# Mutating a minibinder against a bacterial DUF4276 protein

The target is a bacterial protein of the DUF4276 family, or possibly one domain of it.

Target sequence: MPCIIPIVEGQGERDAVPLLLRRILHQHQLWHWSAARPIAAGNLNKLKKKLGQFVTYAQKKKDCGGILILLDLDDGCPAEEAADLAEQVRSLYLRSPVAIVFAHREYEAWFLASMEVIARNNADRFPANLKYEGDVEGRRGVKEWLTHQMPPGQKYKPAVDQAGFTNLIDIDLARQRSRSFRRLYHAVQKLVQMSDNSPIVSP

The binder is an 84-residue minibinder with this starting sequence: GEARKQALMEALAATMHAINQGFFNQIMRAGEEYDAIENDNSLGEEEKKRRIEEKGRIIRMYKRKVFMALELESALLRQIADLP

A model of the two together, with the target as the first chain:
């Protein structure tokens, strides 16, 4: 059964990203695909310095049908940065297709795109009618914003909360409200369609 | 036929309920207890460390249960999709 091998930043994403990918695969009706345990790269600079090593390691995983690089991009343009990284990946010896997606600012911005669903399902931690108003990709400090909405003495903790909040993402709302999420959503489909001799997928 | 599809749909709903209303809620509650222990100035450092490690084990246990339940969810979805 073919699987997507994610390359992500840290531990919170290692727990969360397989959950999200499975749900996106299911929305594309790709029932016979799976998502593997992610490889943690740390950050974009570390990934770039060892890009060949990370990609080679991912391609050797059992049943690798595609690689998804998913990292936060604090500054700059997600599409331009993805295109630049894609050019570097093209210089590698590839046996599997590679997709590159950046979460604009940070991964948690995708929670803002489902904030009312997350809040409704966490009524002891958020106001019952909490909804995010505005551009979800324009907010810096989303982790801090999430904590600010909670009762005193509570905080958003990626190791505890990121996977659970990810499982509450309304994919249709996230697609409607986040350009970087739309890029992720379509990149998963393109990655699977290109699993044989595919070039790099760059949303 | 229709009876098998209904049984698979019911198993799927039960699996999703256990994930969403059980396991993730337990992870979040253990995380809240973790924070409460960290902020409890009446606890000695070694007792605090011991209780924090126990909450960490509970969190990891439920993350493992989520992963196993998601594998079951995917298997059920594949069976439903393969029905004529």
């Amino acid at each position: 059964m073919p699987c997507i091998i994610p390359i992500v930043e840290g531990q919170g994403e290692r727990d969360a990203v397989p959950l999200l990918l499975r749900r996106i695969l299911h929305q594309h009706q790709l029932w016979h695909w799976s998502a593997a345990r992610p490889i943690a790269a740390g950050n974009l600079n570390k990934l770039k310095k060892k890009l060949g090593q990370f990609v080679t390691y991912a391609q050797k995983k059992k049943d690798c049908g595609g690689i998804l690089i998913l990292l936060d991009l604090d500054d700059g343009c997600p599409a331009e940065e993805a295109a630049d990284l894609a050019e570097q990946v093209r210089s590698l010896y590839l046996r599997s297709p590679v997709a590159i997606v950046f979460a604009h600012r940070e991964y948690e911005a995708w929670f803002l795109a489902s904030m009312e669903v997350i809040a409704r399902n966490n009524a002891d931690r958020f106001p019952a009618n909490l909804k995010y108003e505005g551009d979800v990709e324009g907010r810096r400090g989303v982790k801090e914003w999430l904590t600010h909405q909670m009762p005193p003495g509570q905080k958003y903790k990626p190791a505890v909360d990121q996977a659970g909040f990810t499982n509450l993402i309304d994919i249709d709302l996230a697609r409607q409200r986040s350009r970087s999420f739309r890029r992720l959503y379509h990149a998963v489909q393109k990655l699977v369609q290109m699993s044989d001799n595919s070039p790099i997928v760059s949303p | 036929g229709e009876a098998r599809k209904q049984a698979l749909m019911e198993a799927l709903a039960a699996t999703m309920h256990a994930i969403n209303q059980g396991f993730f809620n337990q992870i979040m509650r253990a995380g809240e207890e973790y924070d409460a222990i960290e902020n409890d100035n009446s606890l000695g450092e070694e007792e605090k460390k011991r209780r924090i490690e126990e909450k960490g084990r509970i969190i990891r246990m439920y993350k493992r249960k989520v992963f196993m339940a998601l594998e079951l969810e995917s298997a059920l979805l594949r069976q439903i999709a393969d029905l004529p």

The site combines helical target residues, including Asp15, Leu19, Arg22 and Asn167, with loop residues such as Trp31, Lys157 and Val160. Two binder helices lie against it. Every structure and outcome described here is computed rather than measured. Each variant carries one mutation and is compared with the parent, the best design so far.

## V66M

Following V66M, the target is predicted to be bound about as well as by the parent. Neither valine nor methionine at this helix 2 position keeps a steady target contact. Elsewhere, binder Asn39 gains a hydrogen bond to the target's Gly153 backbone and binder Phe67 meets target Asp15, without evident benefit. Val66 stays.

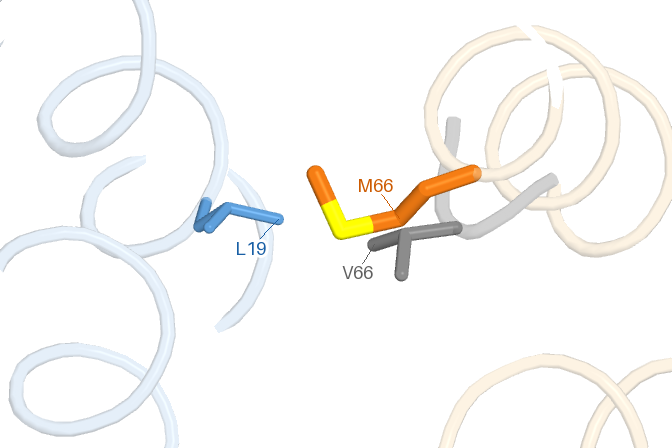
V66M beside target Leu19, with the old side chain gray, the new one orange and the target blue. Only one of the repeated predictions is pictured each time, with dashes for its possible hydrogen bonds; the description keeps to bonds found in a majority of the models.

## I27M

If the binder takes on I27M, its engagement with the target is expected to be greatly impaired. Ile27 in helix 1 rests against target Val160, whereas methionine only grazes Ala159 and Val160. Both side chains are hydrophobic, so isoleucine's compact, branched shape probably matters. New contacts from binder Asn39 and Ile59 do not compensate, and Ile27 remains.

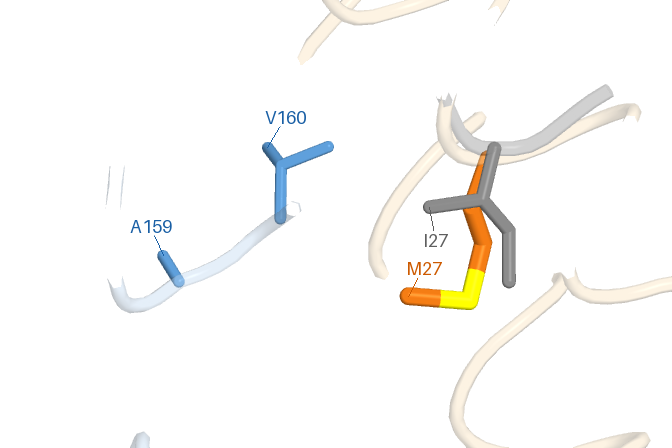
I27M with target Ala159 and Val160.

## D82N

D82N appears inconsequential for predicted binding. Asp82, near the end of helix 2, hydrogen-bonds to target His32, while its neutral counterpart asparagine has no lasting partner. That bond seems to contribute little, and the parent is unchanged.

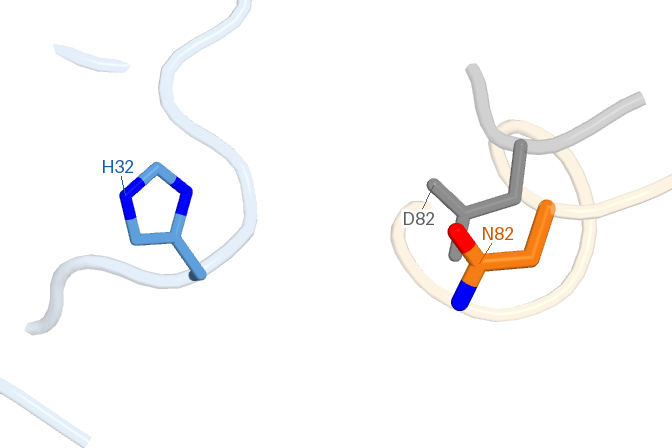
D82N with target His32.

## L77T

Bottom line on L77T: poorer predicted binding. Both leucine and threonine at this helix 2 position touch target His26 and Trp31, so the contacts alone do not explain the loss. The shorter threonine may cover those rings less fully, and its branching next to the backbone is less suited to a helix. Leu77 is retained.

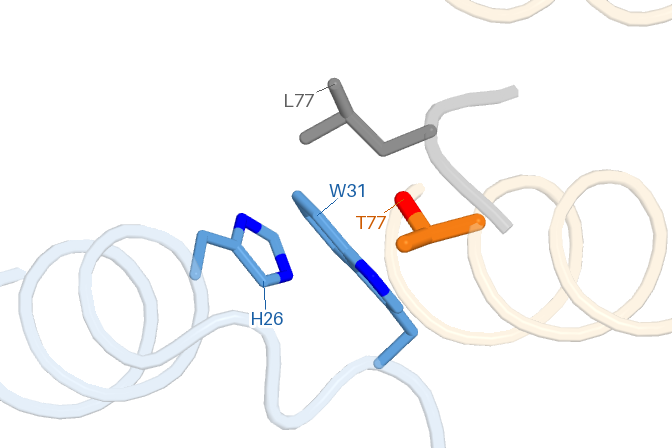
L77T with target His26 and Trp31.

## I19N

After I19N, modelled binding is about equal to the parent's. Ile19 in helix 1 merely brushes target Asn167, and asparagine makes no stable contact, suggesting there is little to lose here. The mutation is not carried forward.

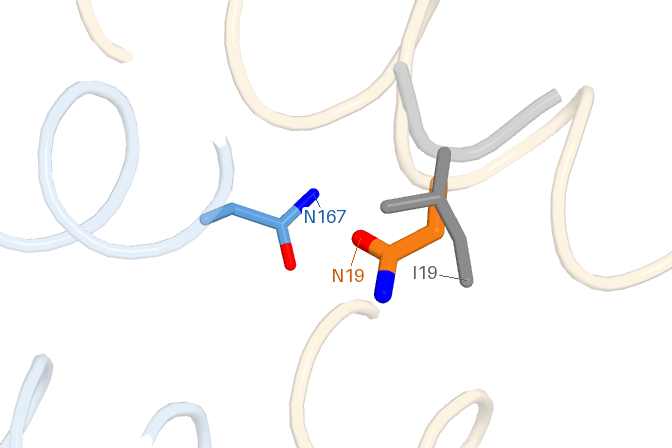
I19N with target Asn167.

## I59Q

With I59Q, the binder's engagement is predicted to be impaired. Ile59 in helix 2 has no steady target contact in the parent. Glutamine adds a hydrogen bond to the backbone of target Val160, and binder Glu32, Tyr34 and Asp35 also gain contacts. However, binder Ile27 loses its packing against Val160, which may outweigh those gains and echoes I27M. Ile59 stays.

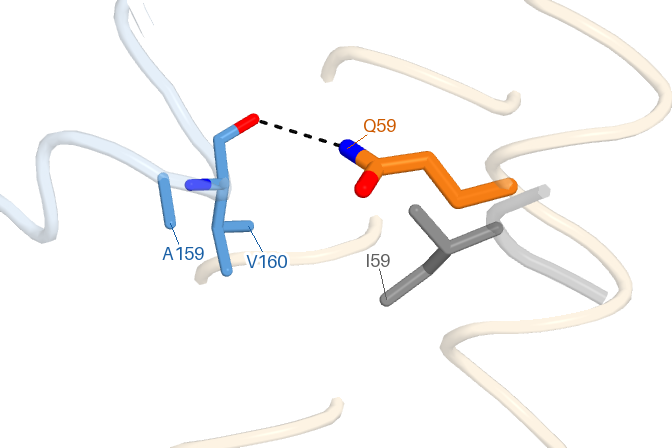
I59Q with target Ala159 and Val160.

## R64E

R64E appears beneficial to predicted binding. Arg64 in helix 2 has no consistent partner, whereas glutamate forms a salt bridge with target Arg37. Reversing the charge plausibly turns an unfavorable approach between two arginines into an attraction. Binder Phe67 also settles against target Pro18. This variant becomes the parent.

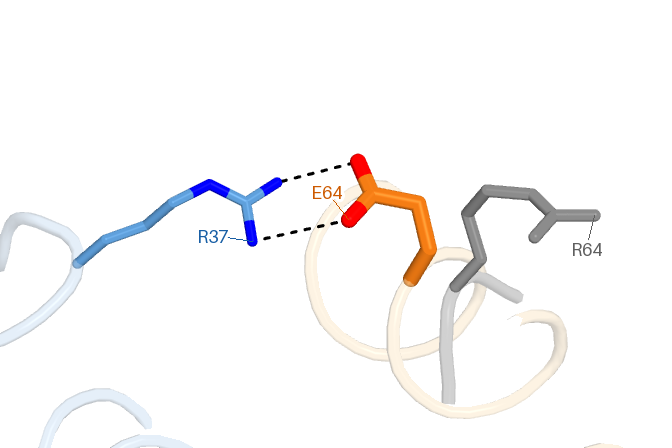
R64E with target Arg37.

## Y34Q

The verdict on Y34Q: improved binding in the prediction. Tyr34 in helix 1 hardly reaches target Lys157, but glutamine hydrogen-bonds to it, perhaps because a flexible amide is easier to position than a bulky ring.

Nearby, the binder's Gly31 backbone also bonds to Lys157, and its Asn39 to the target's Gly153 backbone. On helix 2, the salt bridge to target Arg22 passes from binder Glu71 to Glu73. Y34Q joins R64E in the parent.

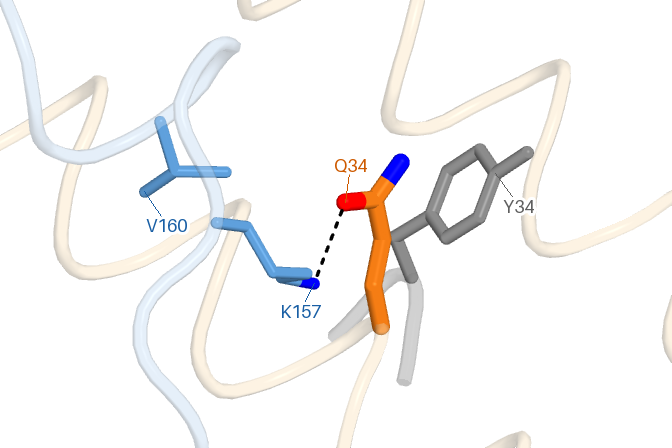
Y34Q with target Lys157 and Val160.

## L77K

Following L77K, the target is expected to be held about as well as by the parent. Lysine keeps leucine's packing against target His26 and Trp31 and adds a hydrogen bond to His26, while binder Glu73 loses its bridge to target Arg22. Lysine's long hydrocarbon stem may stand in for leucine in a way that threonine cannot. The parent keeps Leu77.

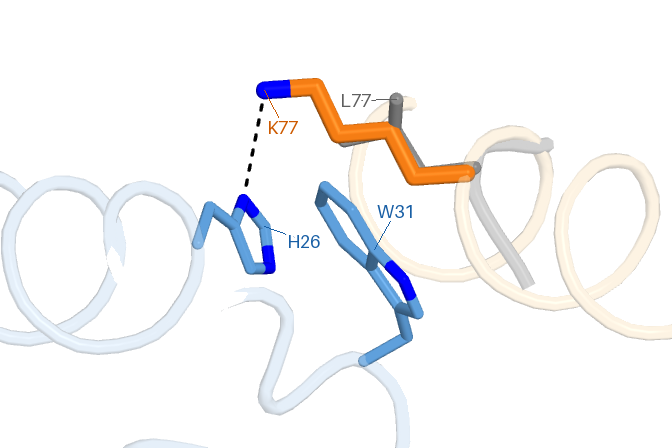
L77K with target His26 and Trp31.

## Q34P

If the binder takes on Q34P, its modelled engagement suffers. Proline cannot reproduce glutamine's hydrogen bond to target Lys157 and, lacking a backbone amide hydrogen, probably distorts helix 1. The links from binder Asn39 to target Gly153 and from binder Glu73 to target Arg22 also disappear. Gln34 is retained.

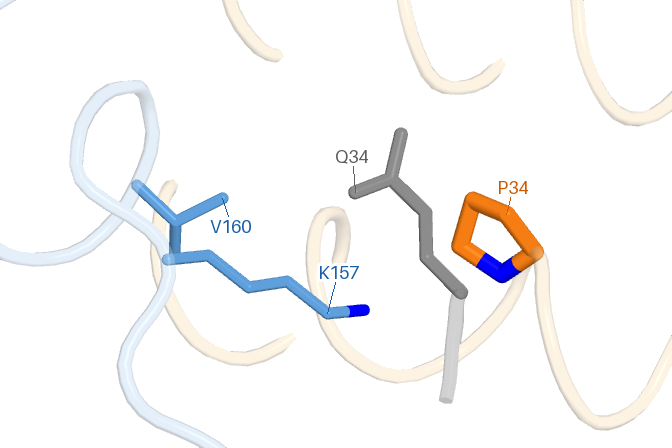
Q34P with target Lys157 and Val160.

## L70Q

L70Q appears to make little difference to computed binding. Like leucine, glutamine at this helix 2 position lies against target Leu19 and Arg22, which may explain the tolerance. Arg22 loses hydrogen bonds to binder Ser74 and the position 70 backbone, and exchanges binder Glu73 for Glu71 as its salt-bridge partner. Leu70 stays.

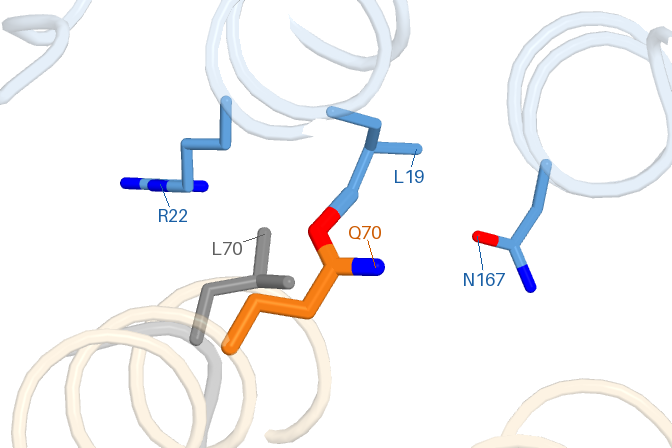
L70Q with target Leu19, Arg22 and Asn167.

## S74N

Bottom line on S74N: predicted binding is essentially unaffected. Ser74 in helix 2 hydrogen-bonds to target Arg22, while asparagine bonds to target His26 and the Trp33 backbone. This looks like an even trade of polar partners, despite added packing by binder Lys63 and Phe67. The parent keeps serine.

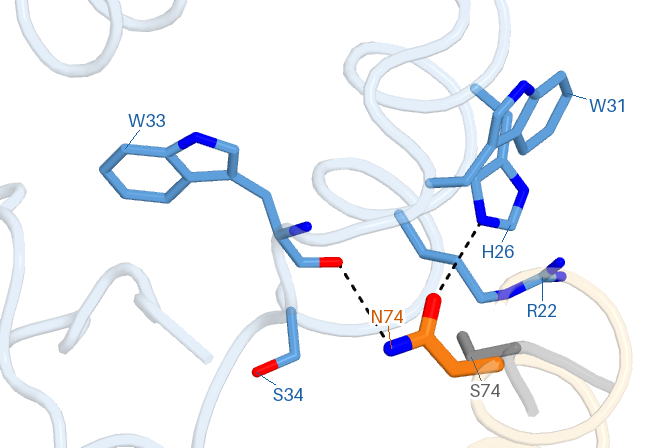
S74N with target Arg22, His26, Trp31, Trp33 and Ser34.

## F24L

Following F24L, the target is predicted to be bound better than by the parent. Leucine at this helix 1 position touches the same target residues as phenylalanine: Leu19, Ala163, Gly164 and Asn167. One helical turn away, however, binder Met28 now nestles against target Asp161, Gly164 and Phe165.

Alanine and glycine leave the target's backbone near the surface, so a smaller hydrophobic side chain may let the helices sit closer. The gain comes despite binder Ser74 releasing target Arg22 and binder Arg78 leaving target Trp31. F24L is carried forward.

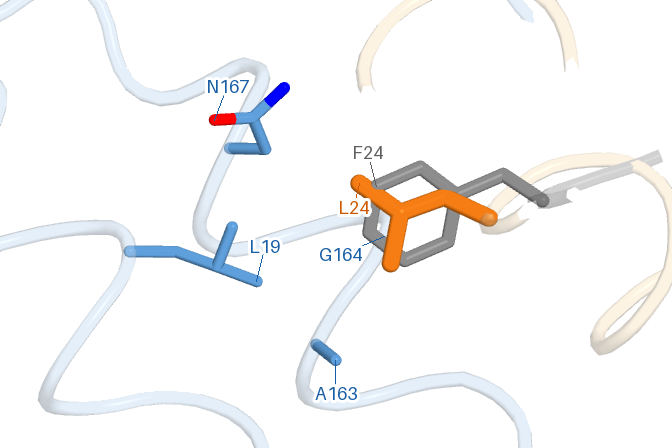
F24L with target Leu19, Ala163, Gly164 and Asn167.

## L24H

With L24H, engagement is expected to weaken. Histidine still touches target Ala163 and Gly164 but gives up Leu19 and Asn167, and binder Met28 parts from target Asp161 and Gly164. A rigid, polar ring seems a poorer match than leucine for this largely nonpolar patch. Leu24 remains.

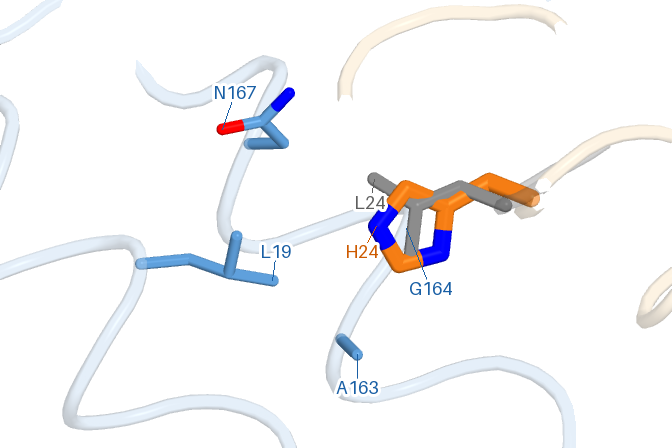
L24H with target Leu19, Ala163, Gly164 and Asn167.

## R78M

R78M appears neutral for modelled binding. Both arginine and methionine at this helix 2 position lean on target Met1 and His32, suggesting that a long side chain serves with or without a charge. The parent is unchanged.

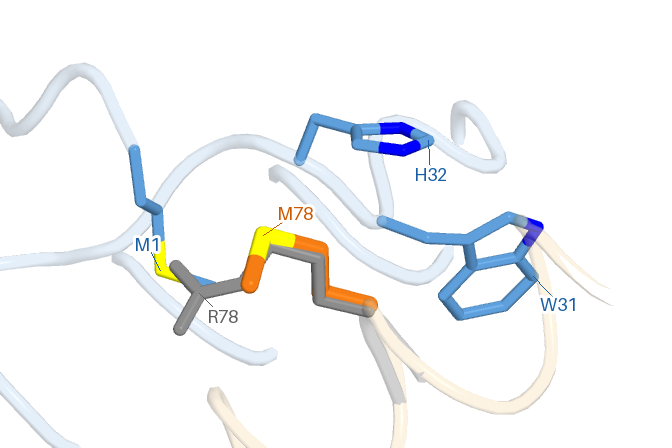
R78M with target Met1, Trp31 and His32.

## E32V

The verdict on E32V: predicted binding is about the same. Glu32 in helix 1 forms a salt bridge with target Arg125 but also sits near the like-charged Asp124. Valine touches target Arg125 and Gln154 and removes both attraction and repulsion, which may roughly cancel. Glu32 stays.

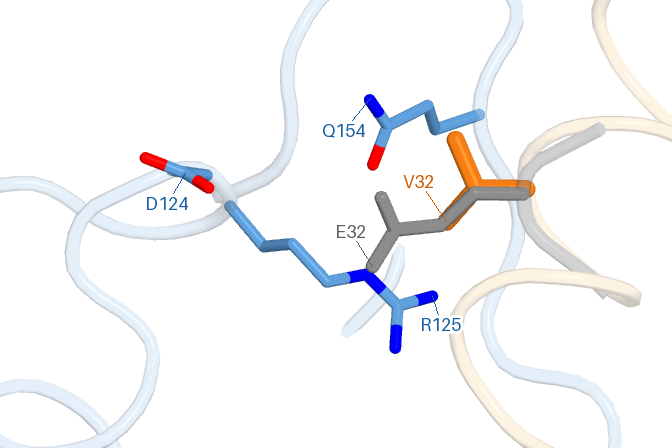
E32V with target Asp124, Arg125 and Gln154.

## F67I

After F67I, computed binding roughly matches the parent's. Phe67 in helix 2 lies against target Arg37, whereas isoleucine only skims it, and binder Glu64 loses its salt bridge to that arginine. The contacts do not explain why these losses are tolerated, which cautions against crediting the R64E gain to the bridge alone. Phe67 is kept.

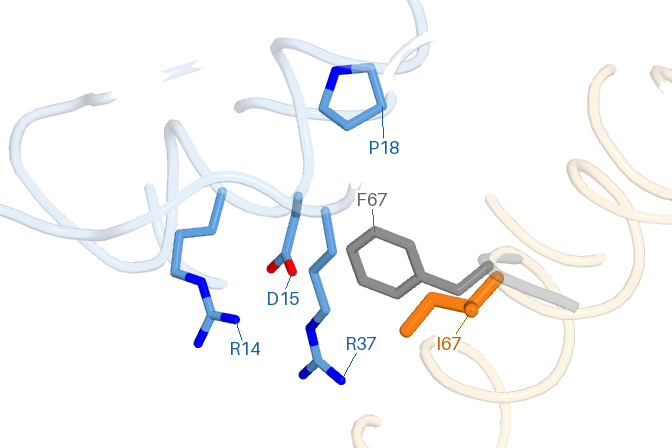
F67I with target Arg14, Asp15, Pro18 and Arg37.

## R64E, Y34Q and F24L together

The best design carries these three mutations and is predicted to bind far better than the start, with a confidently modelled interface.

Final sequence: GEARKQALMEALAATMHAINQGFLNQIMRAGEEQDAIENDNSLGEEEKKRRIEEKGRIIRMYKEKVFMALELESALLRQIADLP

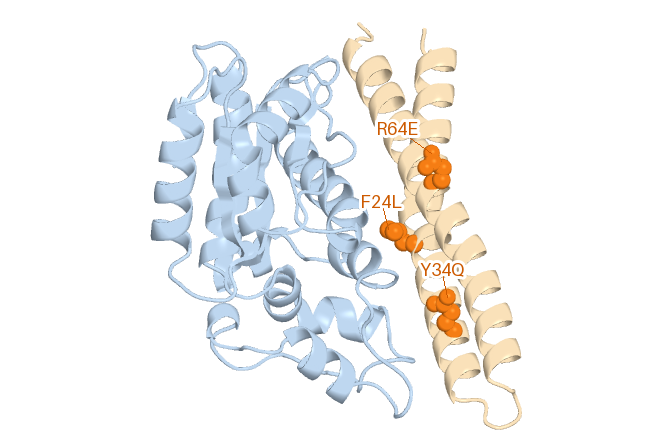
The final complex, with the target pale blue, the binder pale orange and side chains that differ from the start as orange spheres.

## What this target wants from a binder

On binder helix 1, the predictions favor well-fitted aliphatic side chains: leucine at 24 against target Leu19, Ala163 and Gly164, with Met28 packing alongside, and isoleucine at 27 against target Val160. Glutamine is favored at 34, where it joins binder Asp35 in engaging target Lys157.

On helix 2, they favor glutamate at 64 near target Arg37, and leucine or similarly far-reaching lysine at 77 across target His26 and Trp31. Binder Asn20 and Lys63 pair with target Asn167 and Asp15 in both the starting and final designs, though no variant tests them. Binder positions 19, 32, 66, 67, 70, 74, 78 and 82 each tolerate the one substitution tried.

The predictions disfavor phenylalanine or histidine at 24, tyrosine or proline at 34, arginine at 64 and threonine at 77. They also warn against glutamine at 59 and, most strongly, methionine at 27, both of which loosen the packing between binder position 27 and target Val160.